# Designing a minibinder against a Cthe-2314-like HEPN protein

The target is a Cthe-2314-like HEPN domain-containing protein from Bacteroidales.

Target sequence: METSEQINRIEYFLRNVMIKELSKVVELELSYMQFVIMGQAVEVLGSFLDTKPMKAKGQSAKRFASGVTKLFGGRYRLLNENYYLYDKLRNQMTHTFIPGGDLLLINRNENKNGYKHLEVTEGKLVLISEFFYEDICKAVDRLCEALKTGKIKPKNIGYQE

Starting binder: SDDIVDALVDDVEPIAKDPDVRRTVLRSLMILKSMSPDDDDDDSWFGFASRILKRLEARLSGEMTDEEREDMKSIARRQREEARRRRQ

This is the structural model for those sequences.
């Protein structure tokens, strides 16, 4: 299939489908469910960064790590050393009801103490949902630029609207 | 575990009585599931999200509208079309 058509389909999905739905999710100010959805979105972004089919098995942690390292960068890369962020996002939800969790997952309006996004305070890593969403949007911009400049080869996806 | 899936669904279910909230959550999970492996690998994000989706659909089934059901069917159809293209 034509490379430019593949790139257009990917950009349409990422911008007009995924980001649009994520913006609605964040506006609902859900507790933990929004971070499940956004974590899955990070893995989807990482799925474009390797040469395997989108639905290749056994790639989940690697794709999440690739997404944060190559598309988010900066502090996210350090925070996911040894798959730390990947494991803690999943395990924090597993251990939400047990004392000693390593993450503080909040909406901006719950941030009465003025924590910064990605700050570590009292042994907890702070994720603020609206800023995590904005970082995903920036990651989409970087992925689309990489596709358009030929740094990443497009893959077939099954989504069309 | 199933306990954590139930806890997450319990947290969302009261606000998912609002049809706009329900539609957004279910649609978002299904859209992102459509980009993930189809296999039942329970240790992946797909496996976790799939269990959440299944449990939430079951708890909200009596409240889902025909439009919501059609949205879910439309996403599933796109998944089948993608599978056919991959085999080419």
């Amino acid at each position: 299939m034509e490379t430019s058509e593949q790139i257009n389909r990917i950009e349409y999905f990422l911008r007009n489908v995924m980001i649009k739905e994520l913006s609605k999710v964040v506006e609902l100010e859900l507790s933990y469910m929004q971070f499940v959805i956004m974590g899955q979105a990070v893995e989807v972004l990482g799925s474009f960064l390797d040469t395997k089919p989108m639905k290749a098995k056994g790639q989940s942690a690697k794709r999440f790590a690739s997404g944060v390292t190559k598309l988010f960068g900066g502090r996210y890369r350090l925070l996911n050393e040894n798959y730390y962020l990947y494991d803690k996002l999943r395990n924090q939800m597993t251990h939400t009801f047990i004392p000693g969790g390593d993450l503080l997952l909040i909406n901006r309006n719950e941030n009465k103490n003025g924590y910064k996004h990605l700050e570590v305070t009292e042994g907890k890593l702070v994720l603020i949902s609206e800023f995590f969403y904005e970082d995903i949007c920036k990651a989409v911009d970087r992925l689309c630029e990489a596709l358009k400049t030929g740094k990443i080869k497009p893959k077939n996806i099954g989504y069309q609207e | 575990s199933d306990d954590i899936v139930d806890a997450l669904v319990d947290d969302v279910e009261p606000i998912a009585k609002d049809p706009d909230v329900r539609r957004t959550v279910l649609r978002s999970l299904m859209i992102l599931k459509s980009m993930s492996p189809d296999d039942d690998d329970d240790d992946s994000w797909f496996g976790f999200a799939s269990r959440i989706l299944k449990r939430l659909e079951a708890r909200l089934s009596g409240e889902m509208t025909d439009e919501e059901r059609e949205d879910m069917k439309s996403i599933a159809r796109r998944q089948r079309e993608e599978a056919r293209r991959r085999r080419q």

All structures and outcomes here are computed predictions, not laboratory measurements.

## Contacts along the binder's helices

Q: What does swapping binder Arg78 to Lys do?

A: Predicted binding stays about the same. In helix 4, the arginine only grazes the target's tail at Gly158, Gln160 and Glu161, so losing that contact probably costs little.

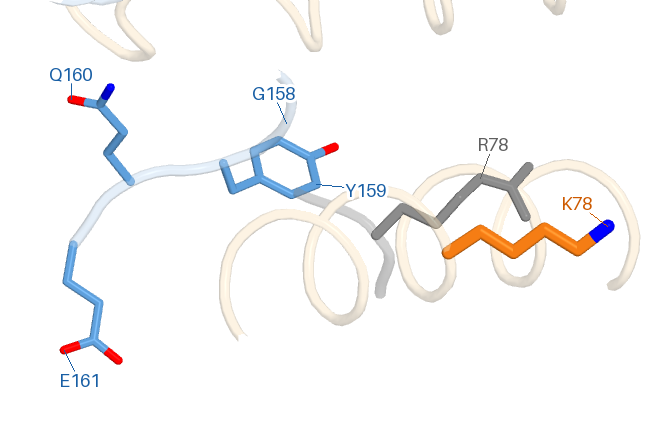
Arg78 to Lys near target Gly158, Gln160 and Glu161, with the old side chain gray, the new one orange and target residues blue. Each close-up shows one of several predicted models, with close polar atoms joined by dashes; the description keeps to bonds found in a majority of the models.

Q: How does binder Ile4 to Glu fare in helix 1?

A: It is expected to make little difference. Glutamate still rests against target Thr94 and adds a hydrogen bond to His95, which may merely repay the cost of shedding water.

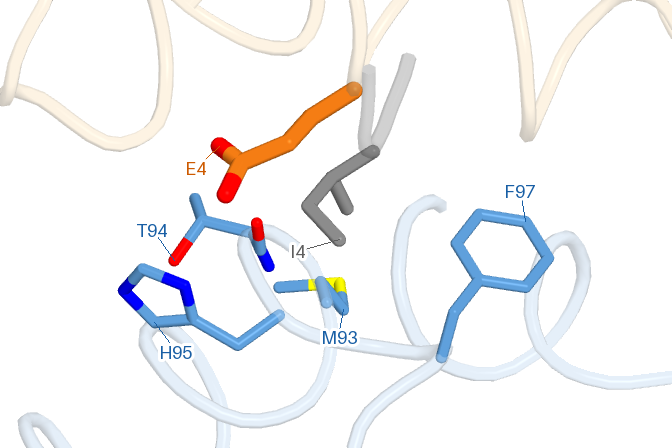
Ile4 to Glu beside target Thr94 and His95.

Q: What about binder Phe48 to Leu, Asp71 to Glu and Gln79 to Ile together?

A: This mutant is predicted to bind more weakly. Phe48, in helix 3, lies against target Val36 and Met93, and the smaller leucine loses both. The helix 4 positions, 71 and 79, have no lasting target contact before or after. Lost hydrophobic packing is a plausible cause, though no swap is tested alone.

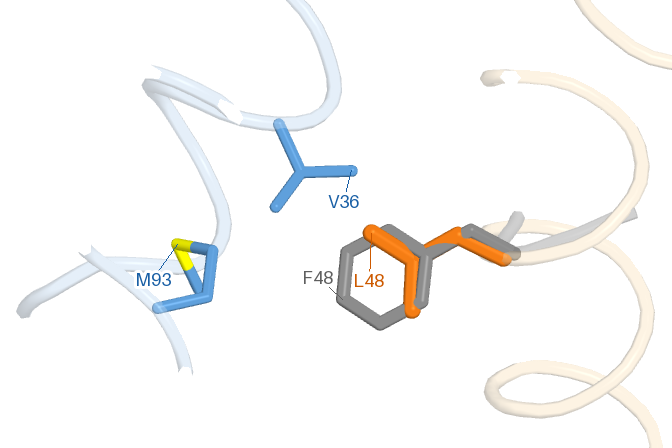
Phe48 to Leu near target Val36 and Met93.

Q: What follows from binder Ile31 to Arg, Asp38 to Glu and Arg78 to Leu?

A: The combination is expected to hurt badly. Ile31, in helix 2, nestles against target Phe13, Val17 and Glu21. Of these, arginine keeps only Val17, while hydrogen bonding to Tyr159. Binder loop residue 38 loses its salt bridge to target Lys55, and Leu78 leaves the target's tail. A charge on a largely oily patch may be the problem, but the swaps cannot be separated.

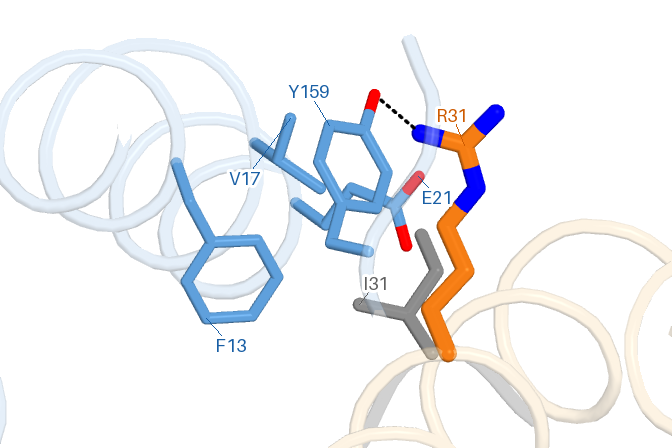
Ile31 to Arg among target Phe13, Val17, Glu21 and Tyr159.

## Helix 1 and the target's Ser31 loop

Q: Does binder Val12 to Ile change anything?

A: Predicted binding hardly moves. Isoleucine stays on target Met33 and also reaches Leu30, but the added hydrophobic contact brings no evident gain.

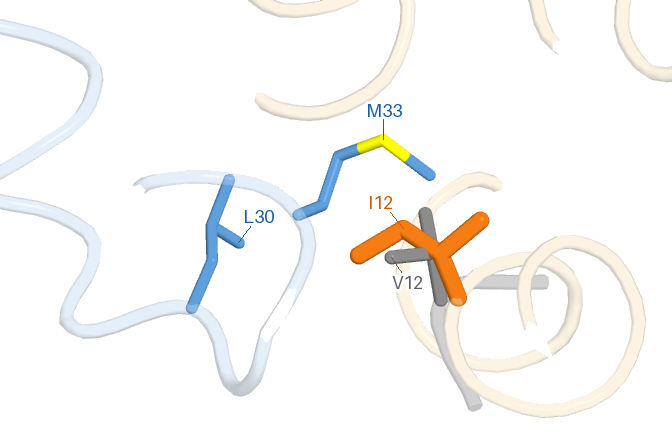
Val12 to Ile beside target Leu30 and Met33.

Q: And next door, binder Asp11 to Glu?

A: The mutant is predicted to bind more tightly, and it replaces the starting binder as the parent sequence. Aspartate only brushes target Ser31 and Tyr32, whereas the longer glutamate hydrogen bonds to Ser31. Binder Trp45 also gains contact with target Gln40 and a hydrogen bond from its backbone to Tyr86. Extra reach may contribute, although Asp11 bonds to Ser31 in the Lys78 mutant without benefit.

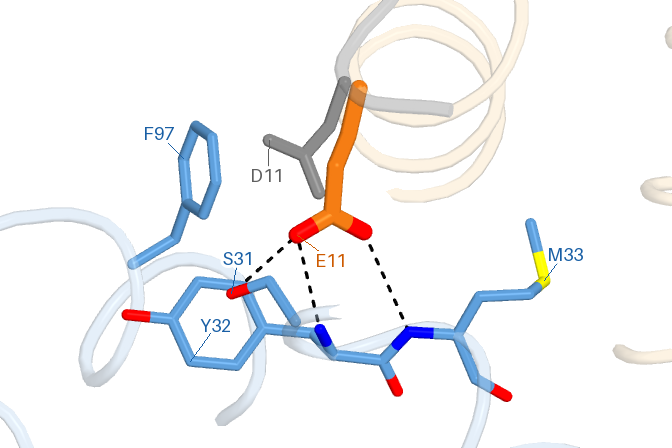
Asp11 to Glu near target Ser31 and Tyr32.

## The acidic loop and surrounding helices

Q: What happens with binder Asp43 to His, in the loop before helix 3?

A: The swap is expected to hurt. The residue's backbone still hydrogen bonds to target Arg90, but binder Trp45 loses its bond to target Tyr86. Aspartate may help shape this loop, as it often does just before a helix.

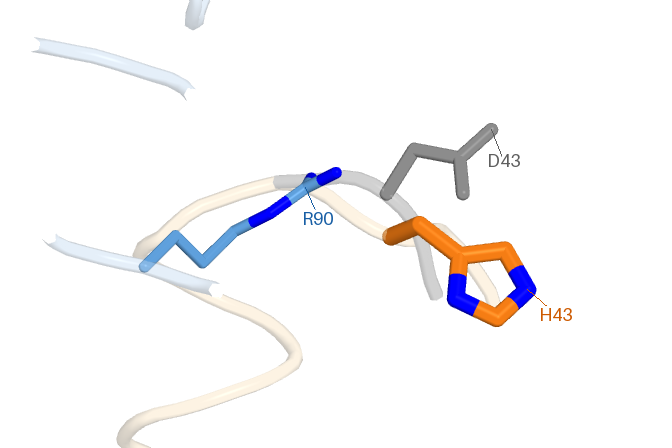
Asp43 to His beside target Arg90.

Q: How do binder Phe48 to Leu, Ala49 to Thr and Arg86 to Gln fare together?

A: Predicted binding is essentially unchanged. Leu48 loosens the contact with target Val36, while Thr49 turns simple packing against target Gln40 into a hydrogen bond. In helix 4, residue 86 leaves target Met1 and only skims Arg9. Gains and losses may cancel.

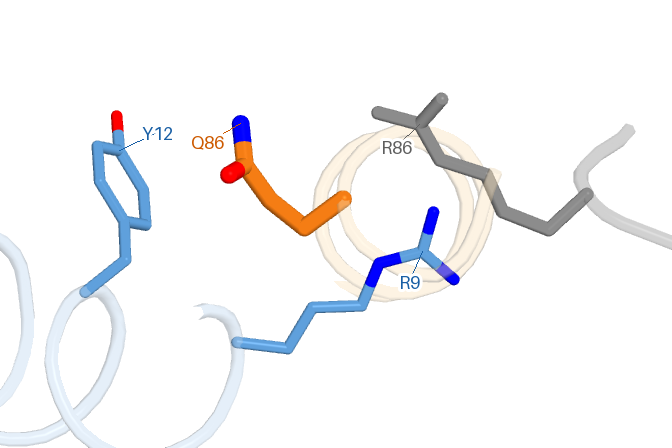
Arg86 to Gln near target Arg9 and Tyr12, with the old binder laid onto the new pose.

Q: What comes of binder Ile15 to Arg, Ser28 to Met and Trp45 to Leu?

A: The mutant is predicted to bind about as well as the parent sequence. In helix 1, Arg15 firms up a faint contact with target Leu30 and hydrogen bonds to the backbone of Leu28. In helix 2, Met28 keeps target Ile37 and adds Glu21, Leu22 and Val25. In helix 3, Leu45 trades target Val36 and Leu89 for Glu43 and Phe64. Meanwhile binder Leu32 loses target Met18 and Ala41, perhaps offsetting the gains.

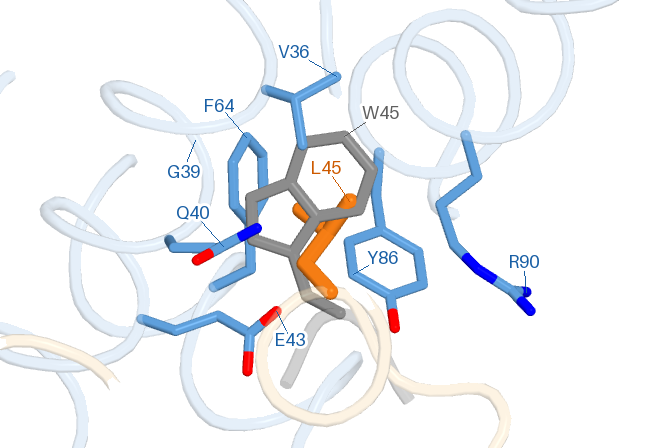
Trp45 to Leu among target Val36, Glu43, Phe64 and Tyr86.

Q: What does binder Asp43 to Ala do?

A: Weaker binding is predicted. The backbone hydrogen bond to target Arg90 disappears, as does the one from binder Trp45 to target Tyr86. Histidine keeps the Arg90 bond and also suffers, so aspartate's charge or its influence on loop shape is the likelier common factor.

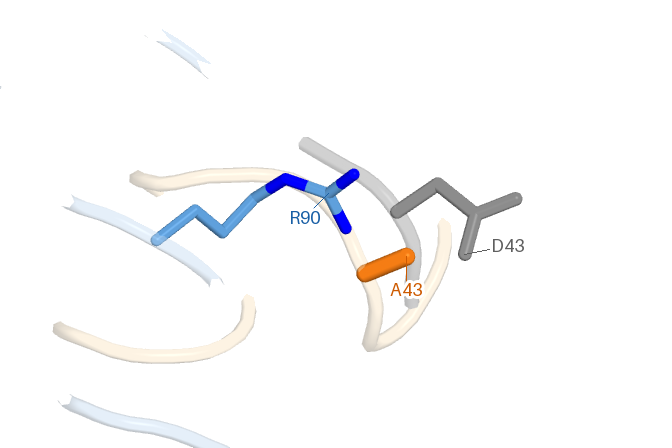
Asp43 to Ala beside target Arg90.

Q: What about binder Leu8 to Met, Val12 to Leu and Glu82 to Ala?

A: This mutant is predicted to bind far more weakly. Residue 8, in helix 1, leaves target Tyr32 and Met33 for Phe97, while Leu12 stays on Met33. In helix 4, residue 82 exchanges a salt bridge with target Arg9 for contact with Gly158. Binder Trp45 also loses its backbone bonds to target Ser60 and Tyr86. The binder may sit differently, but no single swap can be blamed.

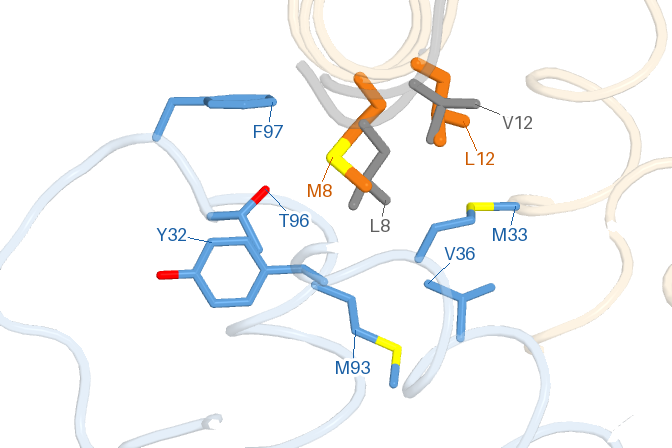
Leu8 to Met and Val12 to Leu near target Tyr32, Met33 and Phe97.

Q: Does reversing a charge, binder Asp38 to Arg, matter?

A: Little effect on binding is expected. The salt bridge to target Lys55 goes, and arginine only grazes Lys57. Binder Trp45 loses its bond to target Tyr86 here too, so that loss need not be costly. A new backbone bond from binder Leu32 to target Gln40 may compensate.

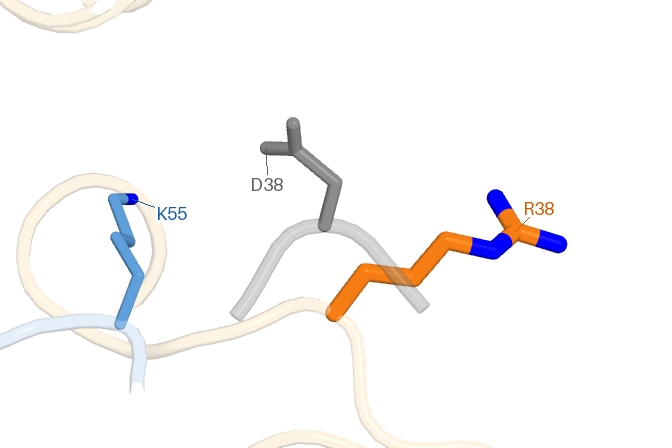
Asp38 to Arg near target Lys55.

## Helix 2 and the target's Glu21 helix

Q: How does binder Arg27 to Asn turn out?

A: It is expected to hurt. Arginine forms a salt bridge with target Glu21, which the short, neutral asparagine scarcely reaches. Both length and positive charge probably count here.

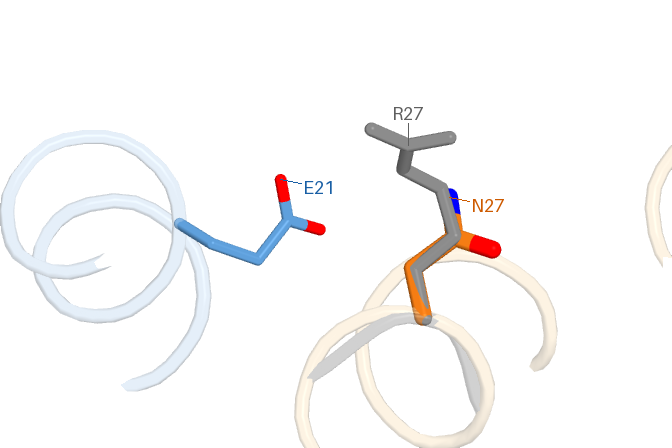
Arg27 to Asn facing target Glu21.

Q: And binder Val21 to Lys?

A: The mutant is predicted to bind more weakly. Both side chains touch target Leu28, so the local contacts do not explain it. A charge may suit this oily neighbor poorly, and farther away binder Trp45 loses its backbone bonds to target Ser60 and Tyr86.

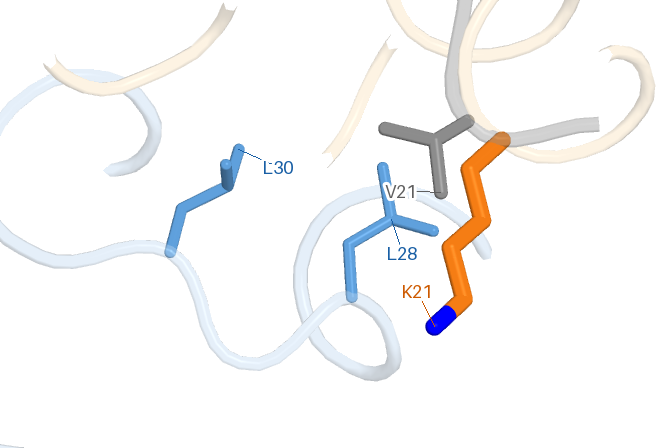
Val21 to Lys near target Leu28 and Leu30.

## Around the target's Lys57 loop

Q: What results from binder Ile15 to Arg, Pro37 to Gly and Trp45 to Leu?

A: Together they are expected to help, and this mutant becomes the parent sequence. Arg15 again bonds to the backbone of target Leu28, and Leu45 settles against target Gly39, Phe64, Tyr86 and Arg90. Where proline leans on target Lys55 and Lys57, the Gly37 backbone hydrogen bonds to Lys57, and binder Asp38 shifts from target Lys55 to the backbone of Gly58. Glycine's flexibility may let the loop fit better. However, the earlier mutant with Arg15 and Leu45 also carries Met28, so the comparison does not isolate glycine.

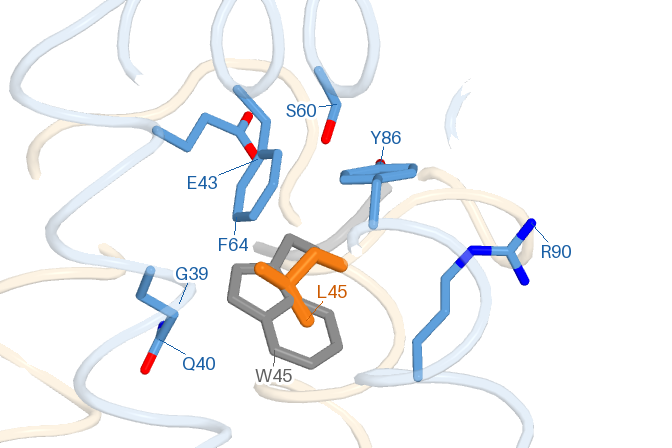
Trp45 to Leu among target Gly39, Phe64, Tyr86 and Arg90.

Q: With Gly37 beside it, what does binder Asp38 to Arg do?

A: Predicted binding stays level, and the swap is not kept. Aspartate hydrogen bonds to the backbone of target Gly58, Gln59 and Ser60, but lies near the similarly charged Glu43. Arginine has only a backbone-to-backbone bond with Gly58. Relief from repulsion may balance the lost bonds.

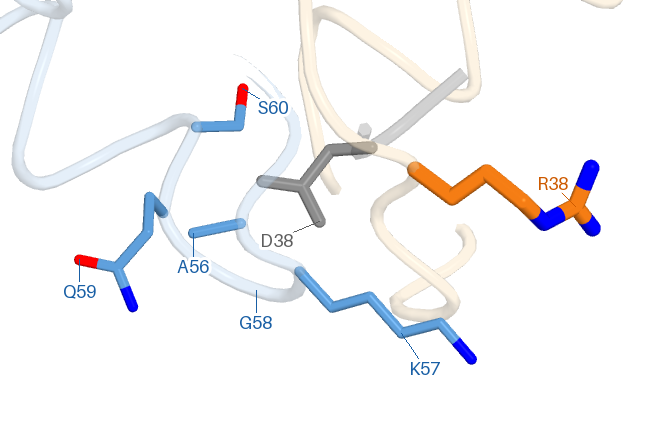
Asp38 to Arg beside target Lys57, Gly58, Gln59 and Ser60.

## The whole interface

The best design carries Asp11 to Glu, Ile15 to Arg, Pro37 to Gly and Trp45 to Leu. It is predicted to bind far more tightly than the starting binder, with a confidently modelled interface.

Final binder: SDDIVDALVDEVEPRAKDPDVRRTVLRSLMILKSMSGDDDDDDSLFGFASRILKRLEARLSGEMTDEEREDMKSIARRQREEARRRRQ

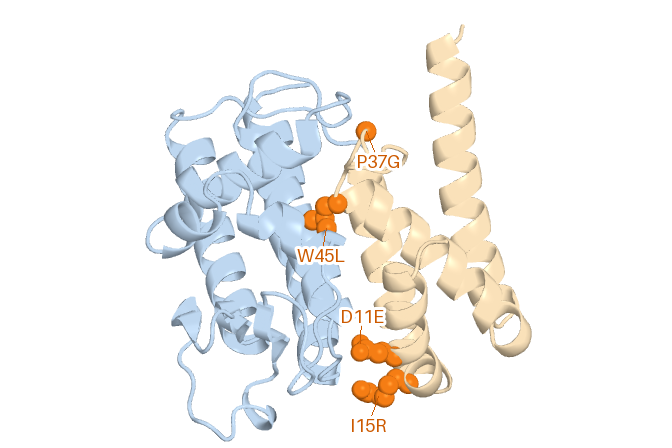
The final complex, with the target pale blue, the binder pale orange and side chains that differ from the start as orange spheres.

The predictions favor a hydrophobic binder face: Leu8 and Val12 on target Met33, Val21 on target Leu28, Ile31 on target Phe13 and Val17, and Phe48 on target Val36. Binder position 45 accepts tryptophan or, in the combinations tried, leucine.

Around that face, they favor binder Arg27 opposite target Glu21, aspartate at 43, and glutamate at 11, although Glu11 shows no steady contact in the final complex. Arg15, Gly37 and Leu45 are favored as a set, while positions 4, 38 and 78 tolerate the single swaps tried.

They disfavor asparagine at binder position 27, histidine or alanine at 43, and lysine at 21. Combined swaps also suggest, less certainly, avoiding a charge at 31 or disturbing the packing of Leu8 and Phe48.